Student: How does a nanobody grip a site where exposed hydrophobic side chains lie among charged ones? The target is a bacterial HigB family toxin from a type II toxin-antitoxin system.

Target: MHIISRKKLLEAAREHGGIDAPLDSWYRTAKSAQWKNLQEVRQTYSYADGVPVGERVFTVFNISGNSFRLVTEIYYDDQTILIRHVLTHAEYDKGGWKK

Starting nanobody: QVQLVESGGGLVQPGGSLRLSCAASRSDVTYFVSGWYRQAPGKERESVASHFLDGVTKYADSVKGRFTISRDNAKNTVYLQMNSLKPEDTAVYYCTTVVVGARRRSWGQGTQVTVSS

Co-folded model of the target and the binder:
């Protein structure tokens, strides 16, 4: 799928030590994927979560086990993933990213 | 609710050129993809060209090397430069976009392009 953008993942890896390899692994998997819905995402990432916020739906991935959350928006018809946030588990649980 | 205003269609001879324009009404949103679809009589609507937020472009195989999509962010306008036009390019051309956070694609009313002697 088309990922907008790898730059945001690289920036997150510079800010948070130790997540460059797991983020790169996610990027390579997602880039080569052709997911059509959350069910297909979950065949690869069984813990991926679809989080509705108003009319928007975010797809959230676990990175480095439960240490980080990768928050995305997936436009399946356009085969495109927008990178929204890379958060620590604590930042994600506070819910500020839902604004 | 994005309104798309298309222009630049018309009648042109084979081998000729046209430039289509599509102005989007809102400047307070992010357009993650904008582009052109076309529909010829008796055929299904097909994607022609797409321009993504990160500057990546994609083209249908039938138009590669002849058509160029570009975007003027200051004007919220996307362009389709159509060169070396062929009779098979005759169609209604629809501008389209998806706004970040929207669940639905927005469409223009279409502009006729006719390539004939």
């Amino acid at each position: 799928m088309h990922i907008i953008s790898r730059k945001k993942l690289l920036e997150a890896a510079r800010e948070h030590g130790g997540i460059d390899a797991p983020l790169d692994s996610w990027y390579r998997t997602a880039k080569s994927a052709q997911w059509k819905n959350l069910q297909e995402v979950r065949q690869t990432y069984s813990y991926a979560d679809g989080v509705p916020v108003g009319e928007r739906v975010f797809t959230v991935f676990n990175i480095s086990g439960n240490s980080f959350r990768l928050v995305t928006e997936i436009y399946y018809d356009d085969q495109t993933i927008l990178i929204r946030h890379v958060l620590t588990h604590a930042e994600y649980d506070k819910g500020g990213w839902k604004k | 609710q994005v309104q798309l205003v298309e222009s630049g269609g018309g009648l042109v001879q084979p081998g000729g050129s046209l430039r289509l324009s599509c102005a989007a009404s809102r400047s307070d949103v992010t357009y993650f993809v904008s582009g052109w679809y076309r529909q010829a009589p008796g055929k299904e609507r097909e994607s022609v060209a797409s321009h993504f937020l990160d500057g990546v472009t994609k083209y249908a195989d039938s138009v590669k090397g002849r058509f160029t999509i570009s975007r003027d962010n200051a004007k919220n306008t996307v362009y389709l430069q159509m060169n070396s036009l062929k009779p098979e390019d005759t169609a209604v051309y629809y501008c389209t976009t998806v706004v970040v956070g929207a669940r639905r694609r927005s469409w223009g009313q279409g502009t006729q392009v006719t390539v004939s002697s």

Tutor: It must cover greasy surface without stranding charges. Here every structure and outcome is computed by a prediction model, not measured. Numbering runs sequentially along each chain, without an antibody scheme.

The target's strands present H2, I4, R56, E73, Y75, T80, L82 and R84, with D77 and D78 in a helical stretch. The binder reaches them through CDR1 (around position 32), CDR2 (52 to 56) and CDR3 (98 to 105). Mutated positions are always the binder's, and their partners the target's.

Student: The first candidate changes F to R at position 32, V to E at 98 and V to R at 99. F32 covers Y75, D78, T80 and L82; V98 touches Y75, and V99 grazes it. Is this predicted to be a stronger binder than the start?

Tutor: No, predicted equivalent, so the start remains the running best. In a different pose, R32 lies against Y75 and hydrogen-bonds with the backbone of I74 and Y75, while R99 finds no steady partner. E98 sits near D77 and D78, where repulsion may offset the new bonds.

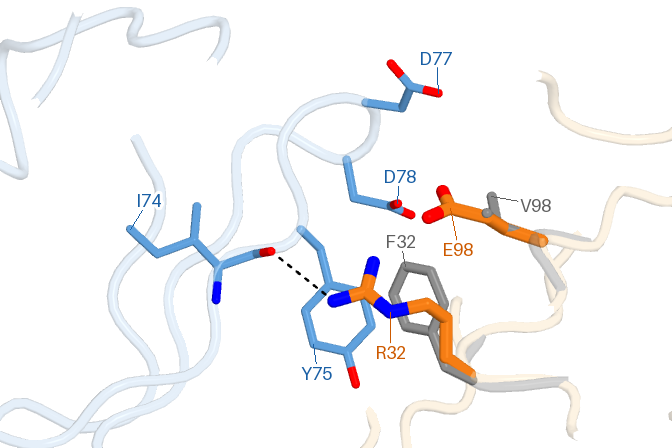
F32R and V98E near target I74, Y75, D77 and D78, with the old binder overlaid on the new pose; old side chains are gray, new ones orange and target residues blue. Here and below, any dashes link polar atoms that lie close in one sampled model; the text counts only contacts that most of the models share.

Student: Is it predicted to bind better with F to P at position 52 and L to Y at 53? Both old residues touch I4, and F52 also meets H2.

Tutor: No, far worse in the prediction. No reliable placement emerges, so contacts cannot explain it. Proline might distort CDR2.

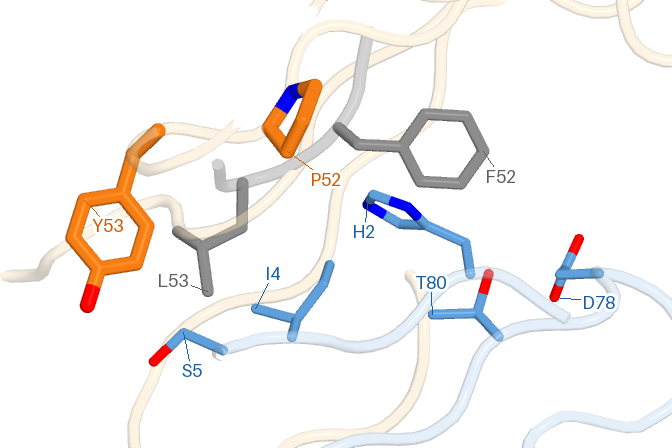
F52P and L53Y, with target H2, I4, D78 and T80.

Student: Consider V to Y at position 56 and V to R at 98, where the valines touch H2 and Y75 respectively. Worth it?

Tutor: Probably, yes. A gain is predicted, making this the running best. Y56 keeps H2, while R98 lies against Y75 and D78 and salt-bridges D78. Arginine plausibly suits a ring beside an acid, though either mutation could contribute.

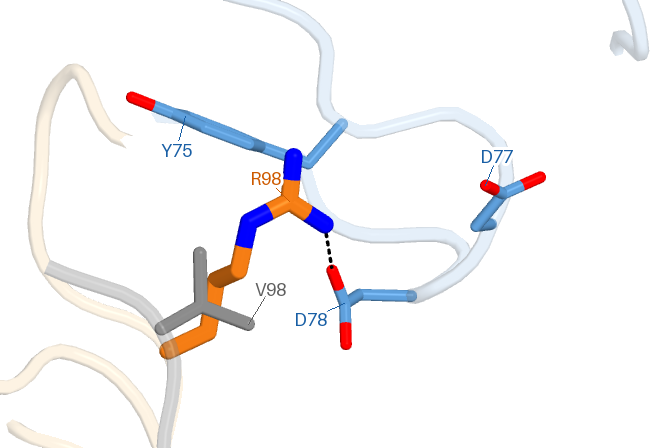
V98R, with target Y75, D77 and D78.

Student: I need to at least match the running best. Does F to D at position 32, with D to F at 54, clear that bar? F32 covers the Y75 patch; D54 hydrogen-bonds to H2 and touches I4.

Tutor: No, it is predicted to fall far short. The pose changes, D32 keeps only Y75, and F54 lands on L82 and R84. Both original anchors are probably disrupted.

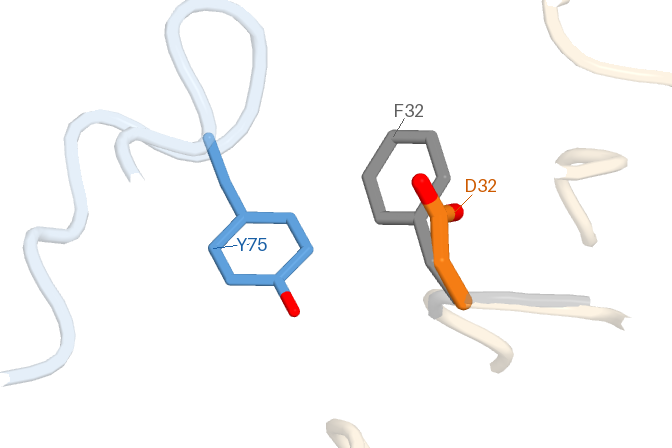
F32D beside target Y75, with the old binder overlaid on the new pose.

Student: Take F to Y at position 32, R to N at 98 and G to V at 101. These touch the Y75 patch, bridge to D78 and bond through the backbone to Y75, respectively. Is that predicted to be stronger?

Tutor: No, modelled as much weaker. Y32 keeps the patch and hydrogen-bonds to D78, but N98 only brushes D78. V101 skims the target's E55 and R56, and the backbone bond passes to binder V100. The lost salt bridge is one suspect.

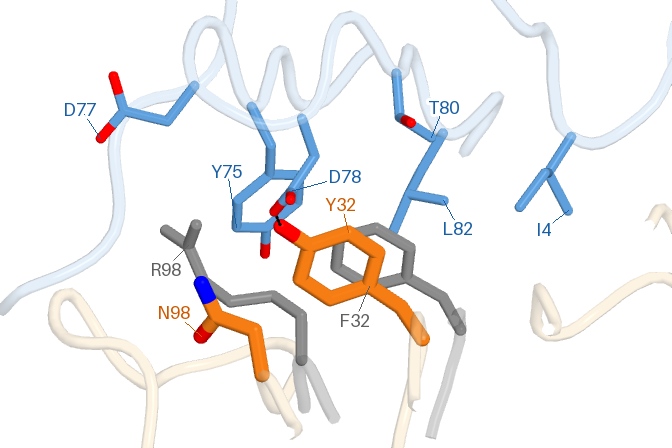
F32Y and R98N, with target Y75, D77, D78, T80 and L82.

Student: Is predicted binding better with V to K at position 33 and R to K at 105? V33 grazes D78, and R105 salt-bridges it.

Tutor: No, predicted about the same, so neither is kept. K33 touches and bridges D78, while K105 hardly reaches it. One bridge may replace the other.

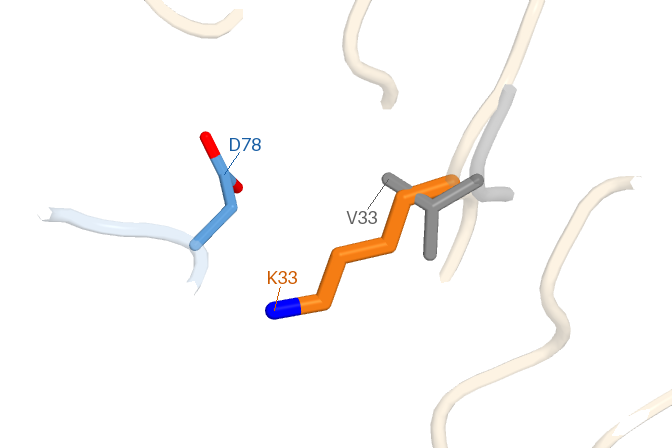
V33K beside target D78.

Student: What about F to W at position 32, on the Y75 patch, and F to L at 52, on H2 and I4? Worthwhile?

Tutor: Probably not; predicted binding falls sharply. Both retain their partners, while binder R98 loses packing against D78 and gains a bridge to D77. These contacts leave so large a drop unexplained.

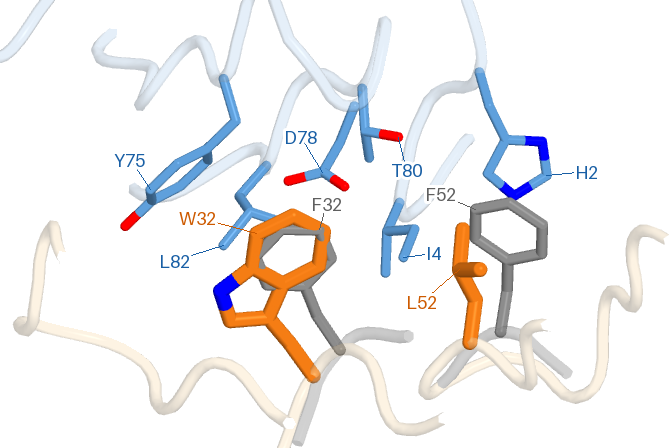
F32W and F52L, with target H2, I4, Y75, D78, T80 and L82.

Student: R98 rests against Y75 and bridges D78. Does R to H at position 98 meet the bar?

Tutor: Yes, and surpasses it in the prediction, becoming the running best. H98 touches both residues, with a hydrogen bond to D78 replacing the bridge. Its compact polar ring may fit well, so a full charge seems optional here.

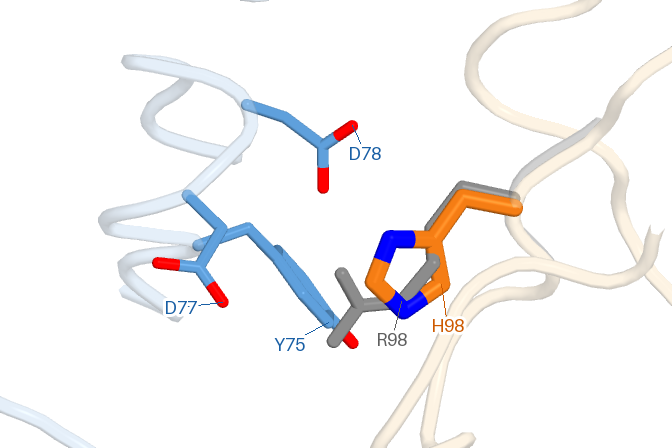
R98H, with target Y75, D77 and D78.

Student: Is R to W at position 105 expected to be stronger? That arginine bridges D78.

Tutor: No, computed to be far weaker. W105 merely leans on D78, and binder L53 loses I4. A bulky neutral ring probably complements the acid poorly and may tilt the binder.

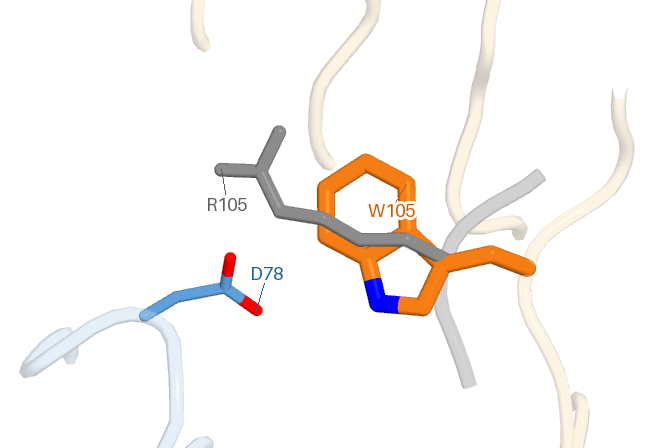
R105W beside target D78.

Student: Y56 rests on H2. Does Y to G at position 56 improve predicted binding?

Tutor: No, the prediction is about the same, and tyrosine stays. G56 scarcely meets H2, so the ring appears dispensable. That suggests the earlier paired gain came mostly from position 98.

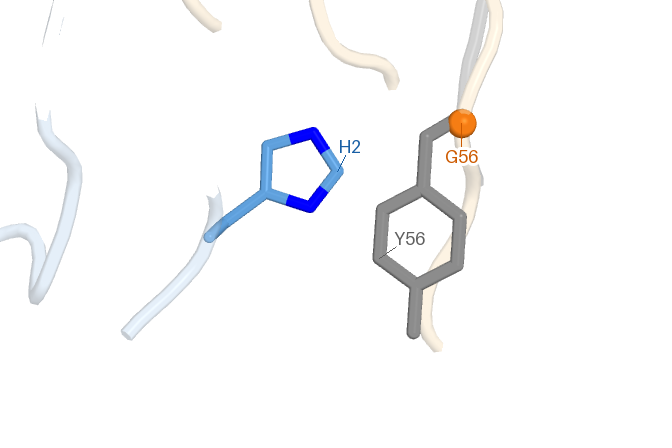
Y56G beside target H2.

Student: Consider F to M at position 32, V to I at 99 and R to Y at 105. The originals cover the Y75 patch, graze Y75 and bridge D78. Worth trying?

Tutor: Probably not; a large loss is predicted. M32 keeps only Y75 and T80, I99 has no steady partner, and Y105 touches and hydrogen-bonds to D78. Binder F52 gains T80. Uncovering L82 and losing the charge could both matter.

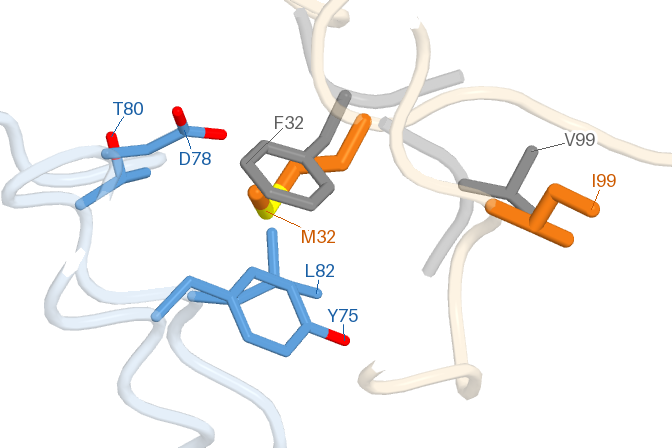
F32M and V99I, with target Y75, D78, T80 and L82.

Student: Would F to G at position 32, F to Y at 52 and Y to F at 56 hold level? F32 covers the Y75 patch, F52 touches H2 and I4, and Y56 touches H2.

Tutor: No, it falls far short in the model. G32 has no lasting contact, Y52 trades I4 for T80, and F56 keeps H2. Binder V33 gains D78, but L53 loses I4. Glycine probably leaves a hollow in the interface.

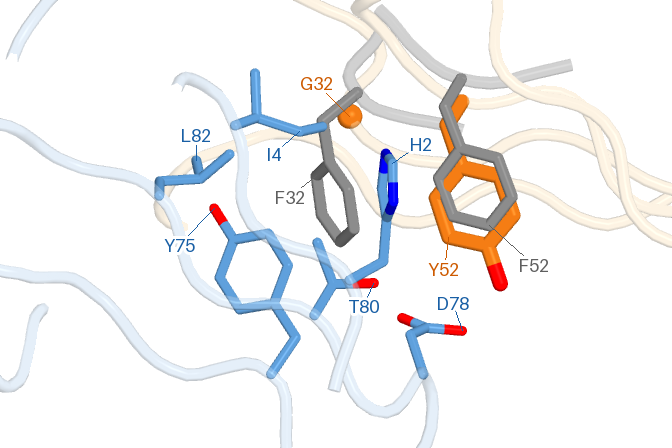
F52Y and F32G, with target H2, I4, Y75, D78, T80 and L82.

Student: V100 sits against L82. Is V to D at position 100 modelled as stronger?

Tutor: No, predicted weaker. D100 bridges R84 but approaches E73 and leaves L82. Repulsion and lost hydrophobic contact probably outweigh the bridge.

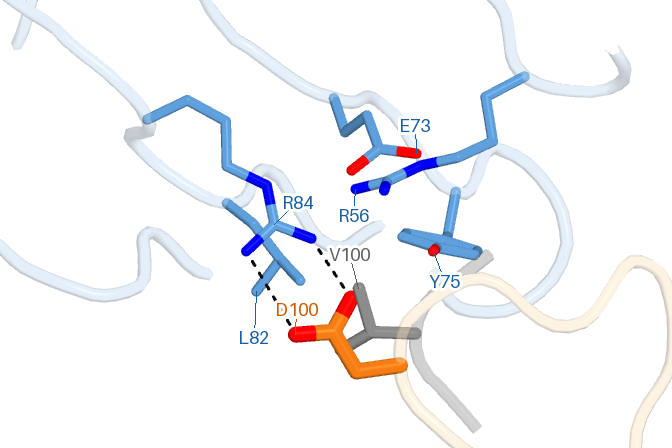
V100D, with target R56, E73, Y75, L82 and R84.

Student: Is computed binding better with F to L at position 32, F to Y at 52 and H to R at 98? F32 covers the Y75 patch, F52 meets H2 and I4, and H98 touches Y75 and bonds to D78.

Tutor: Yes, predicted better, and this becomes the running best. L32 covers Y75, T80 and L82, leaving D78, which binder V33 now touches. Y52 keeps H2 and I4, and R98 restores its bridge. Leucine may fit the patch more neatly, but no mutation is isolated; arginine previously trailed histidine.

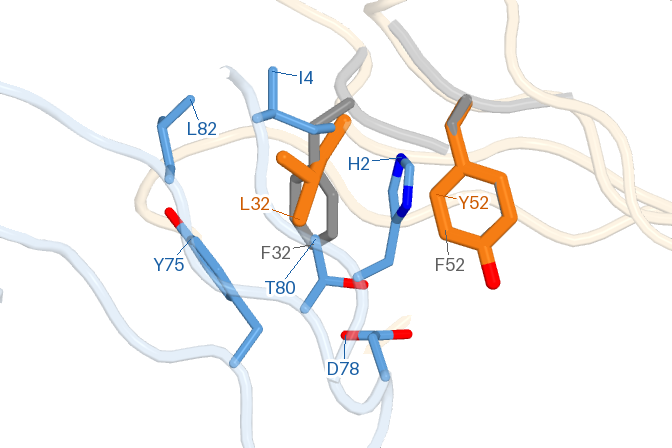
F32L and F52Y, with target H2, I4, Y75, D78, T80 and L82.

Student: Both arginines bridge D78, and R98 also touches Y75. Is R to I at position 98, with R to K at 105, worth it?

Tutor: Probably not; binding is predicted to fall. I98 still touches Y75 and D78, but K105 only skims D78, and binder V33 loses it. Binder Y52 gains T80 and a hydrogen bond to D78, apparently too little to replace the bridges.

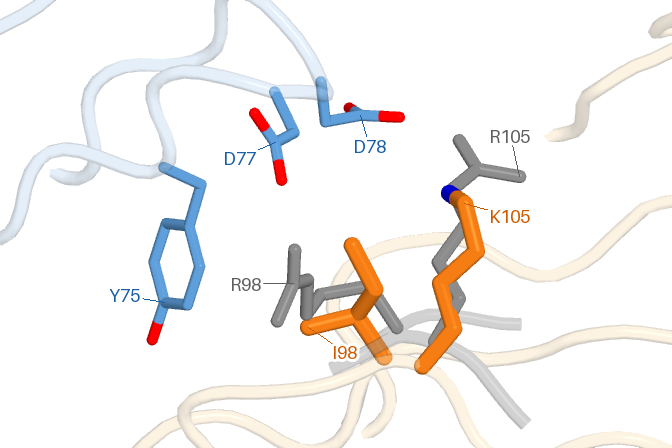
R98I and R105K, with target Y75, D77 and D78.

Student: Does R to F at position 98, with A to F at 102, clear the bar? R98 holds Y75 and D78; A102 grazes Y75.

Tutor: No, it is expected to fall well short. F98 meets Y75, D77 and D78 without polar bonds, and F102 still only grazes Y75. Binder Y52 bonds to D78, but L32 loses L82, V33 loses D78 and L53 loses I4. The added rings may unseat neighboring loops.

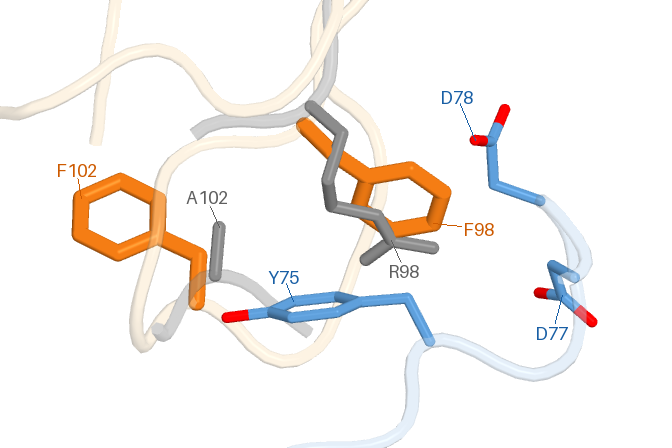
R98F and A102F, with target Y75, D77 and D78.

Student: Y52 covers H2 and I4, and V100 touches L82. Is Y to N at position 52, with V to M at 100, expected to be stronger?

Tutor: No, predicted much weaker. N52 keeps only H2. M100 retains L82 and makes a backbone hydrogen bond to the target's R56. Binder D54 settles against H2 and R105 bonds to D77's backbone, but L53 loses I4 and L32 loses L82. Reduced hydrophobic coverage is the likely cost.

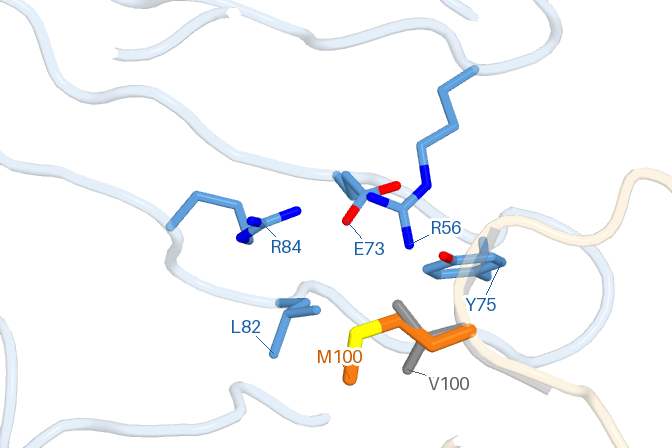
V100M, with target R56, E73, Y75, L82 and R84.

Student: Is it predicted to bind better with L to V at position 32, V to E at 100 and G to S at 101? L32 covers Y75, T80 and L82, V100 touches L82, and G101's backbone bonds to Y75.

Tutor: No, worse in the prediction. V32 loses T80. E100 bridges the target's R56 and R84 but leaves L82 and nears E73. S101 keeps the backbone bond and adds hydrogen bonds to R56 and E73. The new polar contacts probably cannot repay repulsion and lost packing.

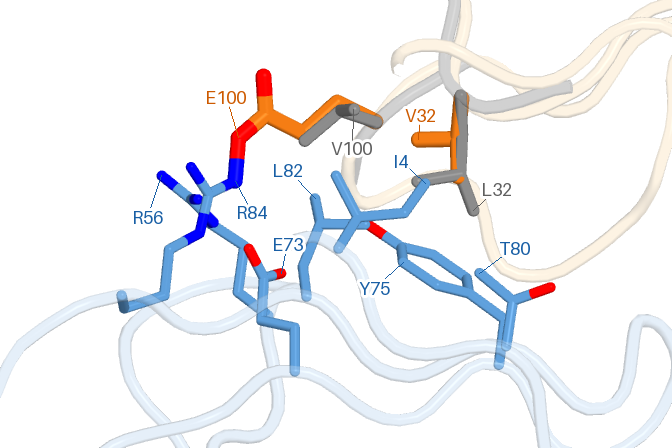
V100E and L32V, with target R56, E73, Y75, T80, L82 and R84.

Student: Consider L to D at position 32, Y to R at 52 and D to E at 54. L32 covers the Y75 patch; the others touch H2 and I4. Worth it?

Tutor: Probably not; a steep fall is predicted. The binder has no dependable pose, so any reason is a guess, though charges would suit those hydrophobic surfaces poorly.

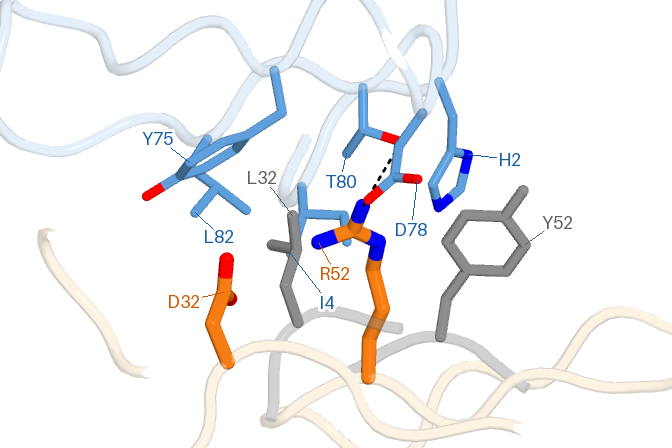
Y52R and L32D, with target H2, I4, Y75, D78, T80 and L82.

Student: Which design is best overall?

Tutor: The one carrying L32, Y52, Y56 and R98. It is predicted to bind far better than the start, with a confidently modelled interface.

Final sequence: QVQLVESGGGLVQPGGSLRLSCAASRSDVTYLVSGWYRQAPGKERESVASHYLDGYTKYADSVKGRFTISRDNAKNTVYLQMNSLKPEDTAVYYCTTRVVGARRRSWGQGTQVTVSS

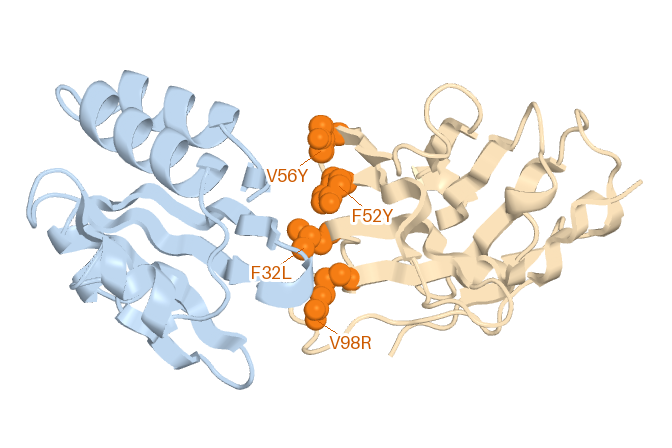
The final complex, with the target pale blue, the binder pale orange and side chains differing from the start as orange spheres.

Student: What does this target want from a binder?

Tutor: The predictions favor leucine or phenylalanine at binder position 32, covering Y75, T80 and L82, with valine at 100 against L82 and G101's backbone bonding to Y75. For H2 and I4, they favor an aromatic at 52, supported by L53 and D54; position 56 looks tolerant. Around D78, they favor arginine or histidine at 98 and arginine at 105.

They disfavor acids at 100, near E73, and aromatic replacements at 105. With less certainty, since the mutations came in groups, they disfavor glycine or aspartate at 32, losing the ring at 52, and purely hydrophobic side chains at 98.